The target was a tetratricopeptide repeat protein from Pseudomonadota, or possibly one domain of it. Its site was a mostly helical surface of aromatic and aliphatic side chains, interspersed with acids and amides.

Target sequence: ADGRGVRQDDAQAVQWYRKAVEQGYAEAQTNLGLMYADGRGVRQDDAQAVQWYRKAAEQGLAEAQFNLGLMYYNGQGVRQNLVIAKEWYGKACDNGLQQGCDAYRELNQAGN

Starting nanobody sequence: EVQLVESGGGLVQAGGSLRLSCAASGFRVLFYDMYWYRQAPGKQRVVVASIYALFYTRYSNSVKGRFTISRDNAKNTVYLQMNSLKPEDTAVYYCAREIRAGGGRTDHWGQGTQVTVSS

Computed backbone of the complex, before any changes:
């Protein structure tokens, strides 16, 4: 029942992102990953989120690099690994995302 | 020891503004989804604003355009700026942390801070 226009909007957004990811667009890959991570418009699935974030992260999109780092930091959809998390946060930092720099620093100071 | 401490609540006249603060300890807010909830007398606790580790925010329709959630990573603090306050905004406001695994389950709450908006 639909107080749920938000849910139908999410499902439509997922359909648009699925079309765009077929074209390799990193922003669409990041957004589709987010939809899986939050369970918006699709059944929640951290492993799917990681797969889509990785594709965008490997294209150099700083937000996806940060999000992939967060998945390793928390062990969501992958086994927790703070060294890998720090590496992805560092890449996000190098690509201009200050929050990546902050996260890198936090993990580095903690001995990772 | 995860701890969330809200402050900044109080009595304000309709049309006024308040800024709530949520000081976090035992974890870094940078890495977590953080929420403001409110509970009006006799009502369920409901989310009003969210700030995600993935760099976006969401608002309930009742507060959109009037409330702004933000965080300061250096101070490890989450804020809720509340403008154009209405009597129906009267509630206890709670800061919450959620773990993203399993669909974003809340695992810690603050003690709450009372906001009372008089007409």
């Amino acid at each position: 029942a639909d107080g749920r226009g938000v849910r139908q909007d999410d499902a439509q957004a997922v359909q648009w992102y699925r079309k765009a990811v077929e074209q390799g667009y990193a922003e669409a890959q990041t957004n589709l990953g987010l939809m899986y991570a939050d369970g918006r418009g699709v059944r929640q699935d951290d492993a799917q989120a990681v797969q889509w974030y990785r594709k965008a992260a490997e294209q150099g999109l700083a937000e996806a690099q940060f999000n992939l780092g967060l998945m390793y930091y928390n062990g969501q959809g992958v086994r927790q690994n703070l060294v890998i998390a720090k590496e992805w946060y560092g890449k996000a930092c190098d690509n201009g995302l200050q929050q990546g720099c902050d996260a890198y620093r936090e993990l580095n100071q903690a001995g990772n | 020891e995860v701890q969330l401490v809200e402050s900044g609540g109080g009595l304000v006249q309709a049309g006024g503004s308040l800024r709530l603060s949520c000081a976090a300890s035992g974890f870094r807010v940078l890495f977590y989804d953080m929420y403001w909830y409110r509970q009006a007398p006799g009502k369920q606790r409901v989310v009003v604003a969210s700030i995600y580790a993935l760099f976006y925010t969401r608002y309930s329709n009742s507060v959109k355009g009037r409330f702004t959630i933000s965080r300061d990573n250096a101070k490890n603090t989450v804020y809720l700026q509340m403008n154009s306050l209405k009597p129906e905004d009267t509630a206890v406001y709670y800061c919450a942390r959620e773990i993203r695994a399993g669909g974003g389950r809340t695992d810690h709450w603050g003690q709450g801070t009372q906001v009372t908006v008089s007409s």

All structures and all changes in binding were predicted by computation, and none was checked by experiment. Numbering runs sequentially along each chain, not by an antibody scheme. Each mutation was made in the binder and judged against the parent, the best design up to that point.

Trial 1 was F31P, in CDR1, where the phenylalanine lay against target Y73, Y89, A103 and E106. The mutation was computed to be strongly unfavorable, and the binder could no longer be placed reliably on the target. Proline removes both the aromatic ring and the backbone NH, and it restricts the loop, so lost packing or a distorted CDR1 could have been responsible.

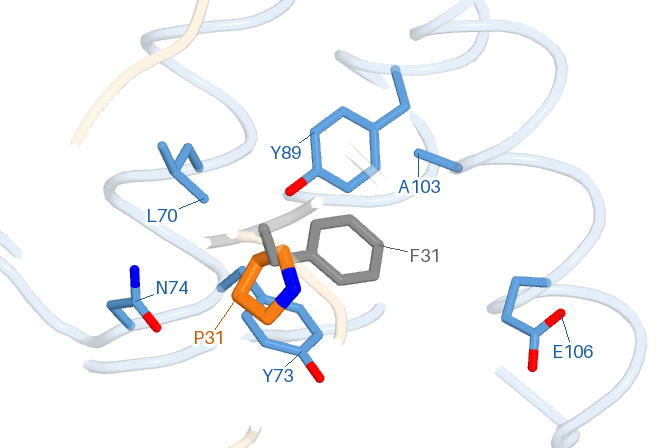
F31P, with the old side chain in gray, the new one in orange, and target L70, Y73, N74, Y89, A103 and E106 in blue. Throughout, dashed lines are the polar contacts of just the one model drawn; some don't hold up in repeat predictions, and the text doesn't count them.

Trial 2, F31L, replaced the same ring with a branched aliphatic side chain. This was computed to be unfavorable, again without a dependable pose. Leucine is hydrophobic and leaves the backbone ordinary, which suggested that the size or flat face of phenylalanine mattered beside the target's tyrosines.

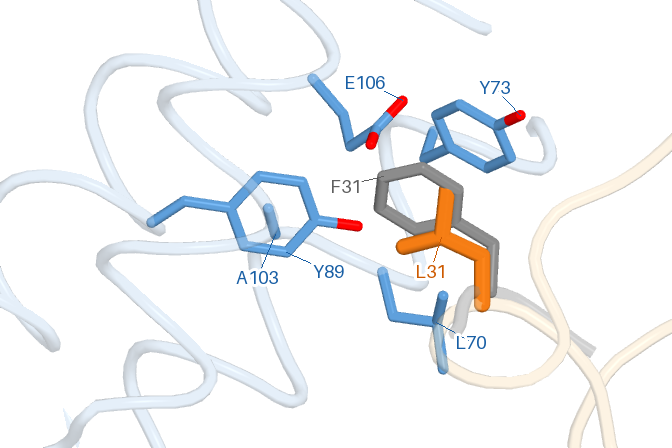
F31L beside target L70, Y73, Y89, A103 and E106.

Trial 3 made R100N in CDR3, where the arginine formed a salt bridge with target D38. The computed effect was neutral, and the parent was kept. The pose shifted, and N100 lay against target Q76 and hydrogen-bonded to it. The new polar contact may have offset the lost charge pair.

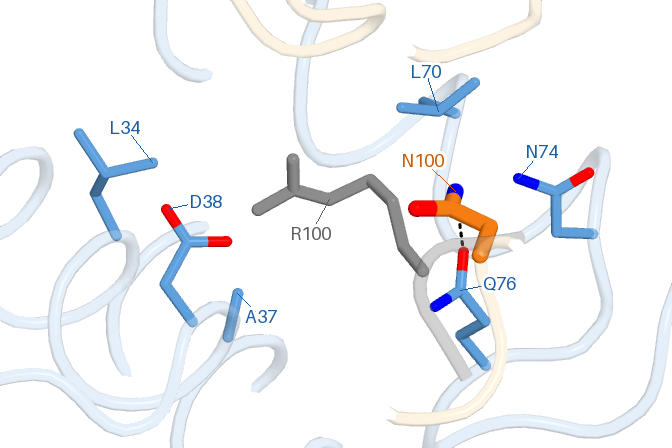
R100N with target A37, D38, N74 and Q76.

In trial 4, A101N changed the neighboring binder alanine, which had no consistent contact with the target. It too was computed to be neutral and was not carried forward. N101 met target Q76 and made a hydrogen bond, but a bond between two amides may only repay the cost of taking them out of water.

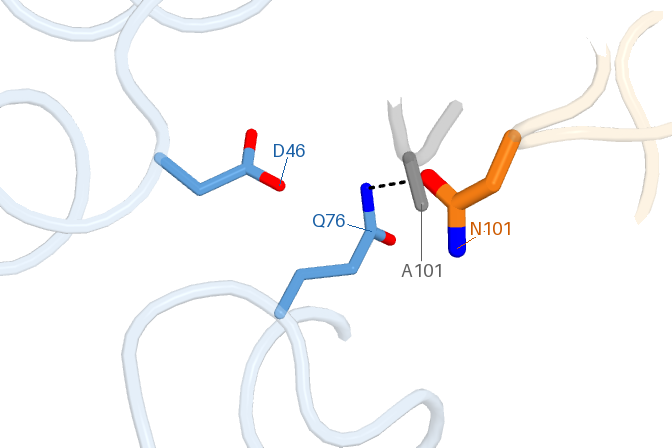
A101N near target D46 and Q76.

Trial 5, F31Y, added a hydroxyl to the ring that rested on target Y73, Y89, A103 and E106. The result was computed to be unfavorable, and no trustworthy pose emerged. The hydroxyl may have been hard to accommodate in this parent, though there were no contacts to support that reading.

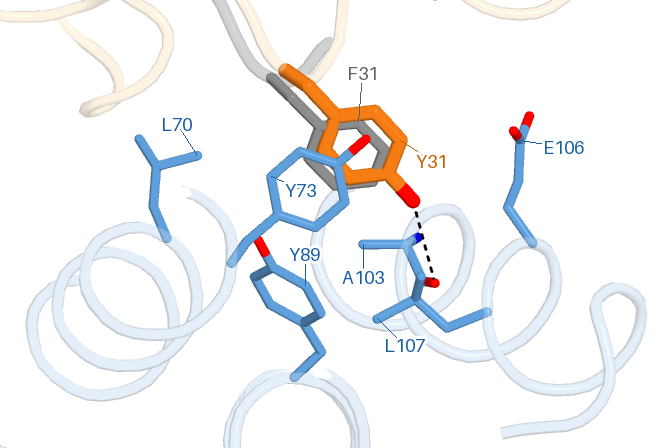
F31Y among target L70, Y73, Y89, A103, E106 and L107.

Trial 6 was A53L in CDR2, where the alanine methyl touched target L70. Leucine was computed to be strongly unfavorable, and the binder's placement became uncertain. A likely reason was that the loop ran too close to the target helix to admit a bulky, branched side chain.

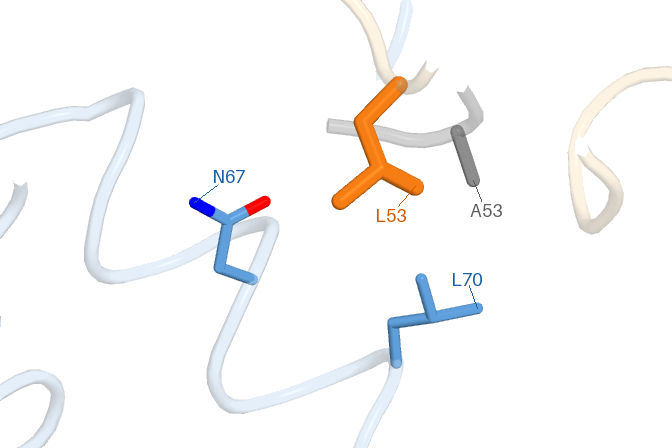
A53L next to target N67 and L70.

Trial 7, D107T, altered a CDR3 aspartate that had no lasting contact with the target. The mutation was computed to be favorable and entered the parent. T107 had no steady partner on the target either, but the pose shifted. Binder F31 reached target L107, binder Y32 met target Y73, and binder Y52 hydrogen-bonded to target D38. Packing was lost between binder R28 and target E106, and between binder L54 and target L34 and N67. The benefit was presumably indirect, through loop shape or the removal of a negative charge from a binder facing an acid-rich site.

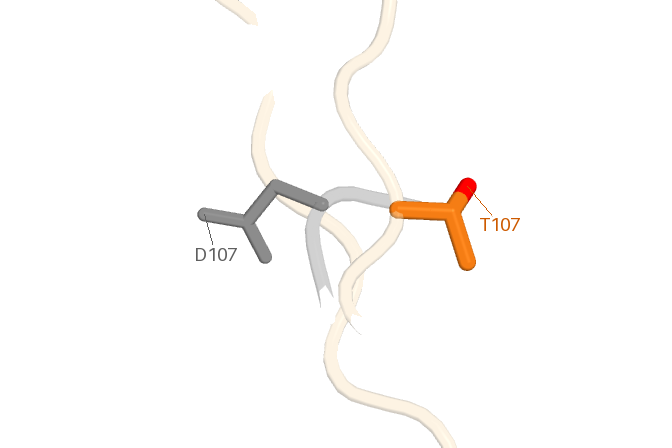
D107T, with no target residue near enough to be drawn.

Trial 8 introduced Y56F in CDR2, where the tyrosine now only grazed target E63. Removing the hydroxyl was computed to be unfavorable. F56 settled against target L34 and binder F55 gained target E63, but binder F31 lost target L70 and L107, and binder Y32 lost target Y73. The new CDR2 packing apparently did not make up for the losses in CDR1.

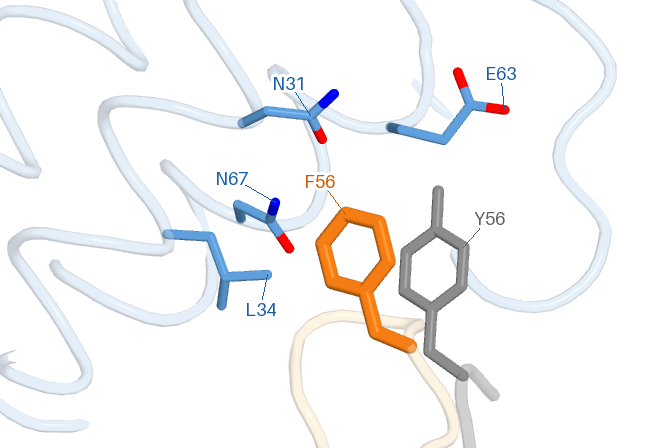
Y56F with target N31, L34, E63 and N67.

In trial 9, Y52V replaced a CDR2 tyrosine that leaned on target D38 and hydrogen-bonded to it. Valine was computed to be favorable and joined D107T in the parent. V52 scarcely reached D38. Elsewhere, binder R28 regained its packing with target E106, binder L30 met target F66, and the backbone of binder F31 hydrogen-bonded to target N74. Binder F31 and A53 lost their packing with target L107 and L70, respectively. The smaller residue may have let CDR1 seat better, which could outweigh a lost hydrogen bond.

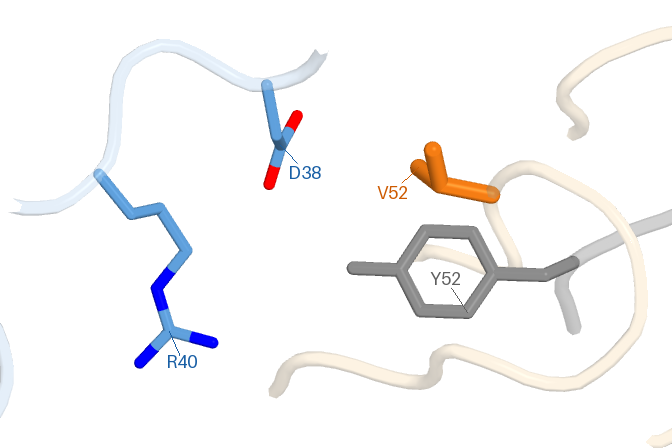
Y52V beside target D38 and R40.

Trial 10 was F55L, at a CDR2 ring that lay on target L97 and Q99. The change was computed to be strongly unfavorable. L55 kept only a glancing contact with Q99, so leucine probably lacked the reach and breadth to cover this patch.

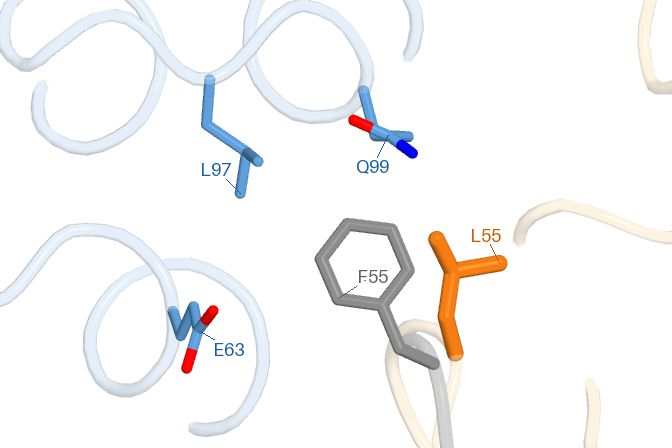
F55L with target E63, L97 and Q99.

Trial 11 repeated F31L in the current parent, where the ring contacted target L70, Y73, Y89, A103 and E106 and the backbone bonded to target N74. Once more it was computed to be unfavorable. L31 kept all of these except E106, and binder Y32 gained a hydrogen bond to target Y73. Leucine seemed to fit the pocket without filling it as well as the ring had.

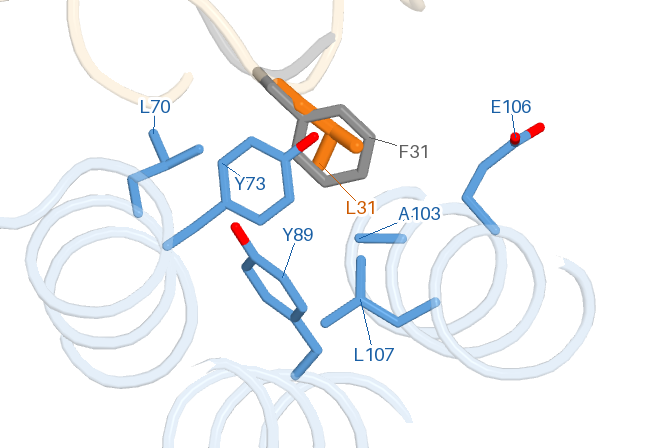
F31L among target L70, Y73, Y89, A103, E106 and L107.

Trial 12 made R100Y. In this parent the arginine ran along target Q44 and formed a salt bridge with target D46. Tyrosine was computed to be strongly unfavorable. It only brushed target Q44 and Q76, and binder L54 lost its backbone hydrogen bond to target N67. Unlike asparagine in the earlier parent, the rigid ring supplied no replacement polar bond, which may explain the difference.

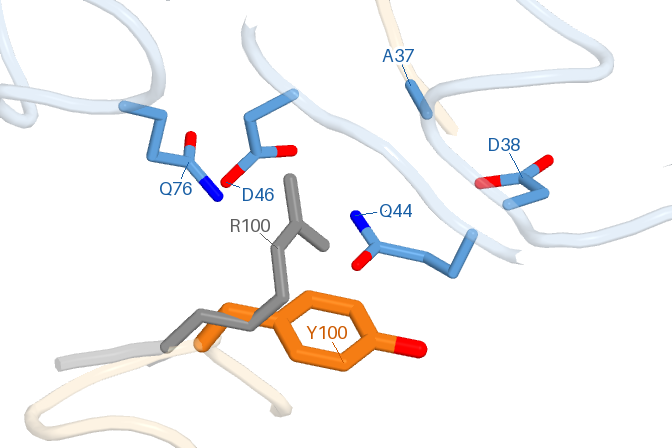
R100Y near target A37, D38, Q44, D46 and Q76.

In trial 13, Y32R exchanged the CDR1 tyrosine that sat against target Y73. The outcome was computed to be strongly unfavorable. R32 hydrogen-bonded to target N74 but gave up the packing with Y73. A flexible, charged side chain was probably a poor substitute for contact between two rings.

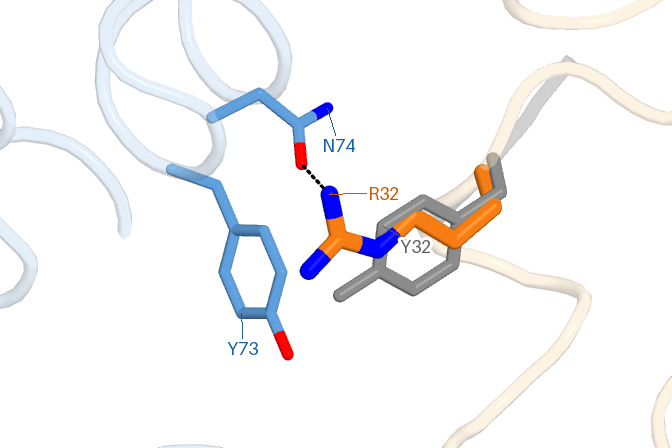
Y32R beside target Y73 and N74.

Trial 14, A53R, enlarged an alanine that was by now in light contact with target L34, Y53, N67 and L70. This was computed to be unfavorable. R53 pressed against target N67 and binder F31 regained target L107, but the backbone hydrogen bonds from binder F31 to target N74 and from binder L54 to target N67 disappeared. As with leucine, added bulk seemed to hinder a close approach.

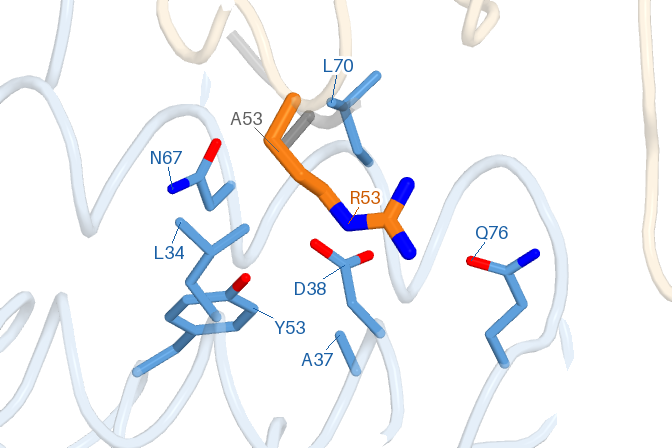
A53R with target L34, D38, Y53, N67 and L70.

Trial 15, A53G, removed the methyl that made those same light contacts. Glycine was computed to be favorable and was carried forward with Y52V and D107T. G53 just skimmed target N67 and L70. Binder Y32, V52 and F55 gained packing with target N74, D38 and E63, respectively, while binder L54 lost E63. Less bulk, or greater backbone freedom, probably let the neighboring residues settle onto the target.

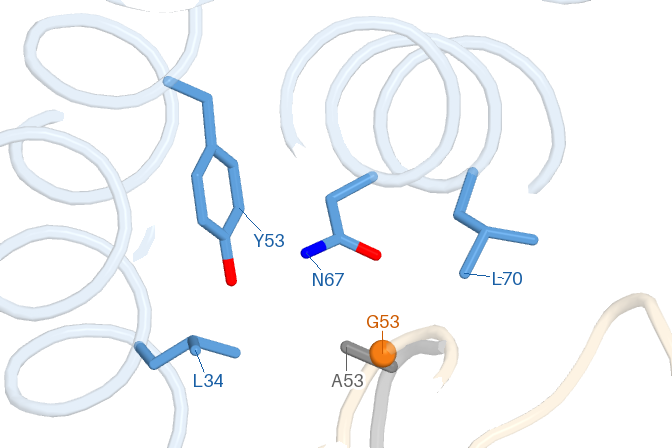
A53G near target L34, Y53, N67 and L70.

Trial 16 returned to F31Y, with the phenylalanine still among target L70, Y73, Y89, A103 and E106 and its backbone bonded to target N74. This time the mutation was computed to be neutral, and the parent stayed. Y31 traded packing against E106 for a hydrogen bond to it and kept its other contacts, while binder L30 lost target D102. Gains and losses may have cancelled. The contrast with trial 5 suggested that tolerance of the hydroxyl depended on the rest of the binder.

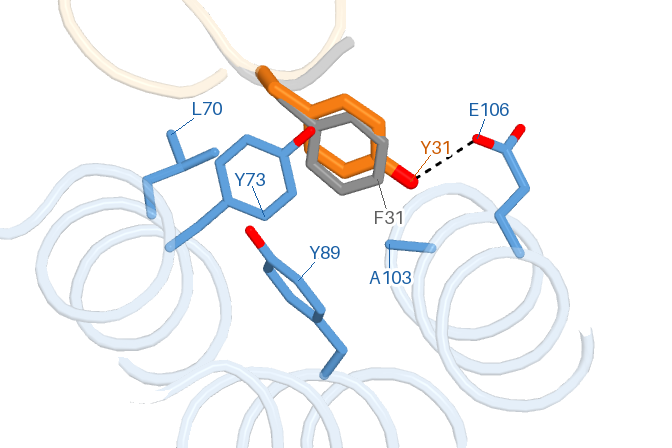
F31Y with target L70, Y73, Y89, A103 and E106.

The best design overall carried Y52V, A53G and D107T. Together these were computed to be strongly favorable relative to the start, and the interface was predicted with confidence.

Final sequence: EVQLVESGGGLVQAGGSLRLSCAASGFRVLFYDMYWYRQAPGKQRVVVASIVGLFYTRYSNSVKGRFTISRDNAKNTVYLQMNSLKPEDTAVYYCAREIRAGGGRTTHWGQGTQVTVSS

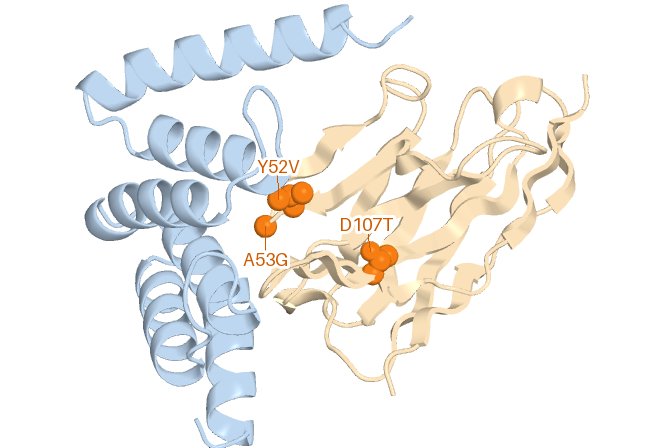
The whole final complex, with the target in pale blue, the binder in pale orange, and the side chains that differ from the start as orange spheres.

The predictions favored a binder that laid aromatic side chains on the target's nonpolar patches: F31 among target L70, Y73, Y89 and A103, Y32 against target Y73, and F55 over target L97 and Q99. Binder L30 and L54, which were never varied, added packing around target F66, and the backbones of binder F31 and L54 bonded to target N74 and N67. Binder R28, R58 and R100 paired with the target acids E106, D10 and D46. Of these arginines only R100 was varied, and its position appeared to need a side chain that could reach a polar partner.

Elsewhere on the binder, the predictions preferred valine to tyrosine at 52, glycine at 53, tyrosine to phenylalanine at 56, and threonine to aspartate at 107. They argued against bulk at 53, leucine at 31 or 55, proline at 31, arginine at 32 and tyrosine at 100, while tyrosine at 31 was neutral at best. A new hydrogen bond from the mutated side chain never sufficed to improve predicted binding. What the predictions favored was intact aromatic packing, with residues at 52 and 53 small enough to let the loops lie close to the helices.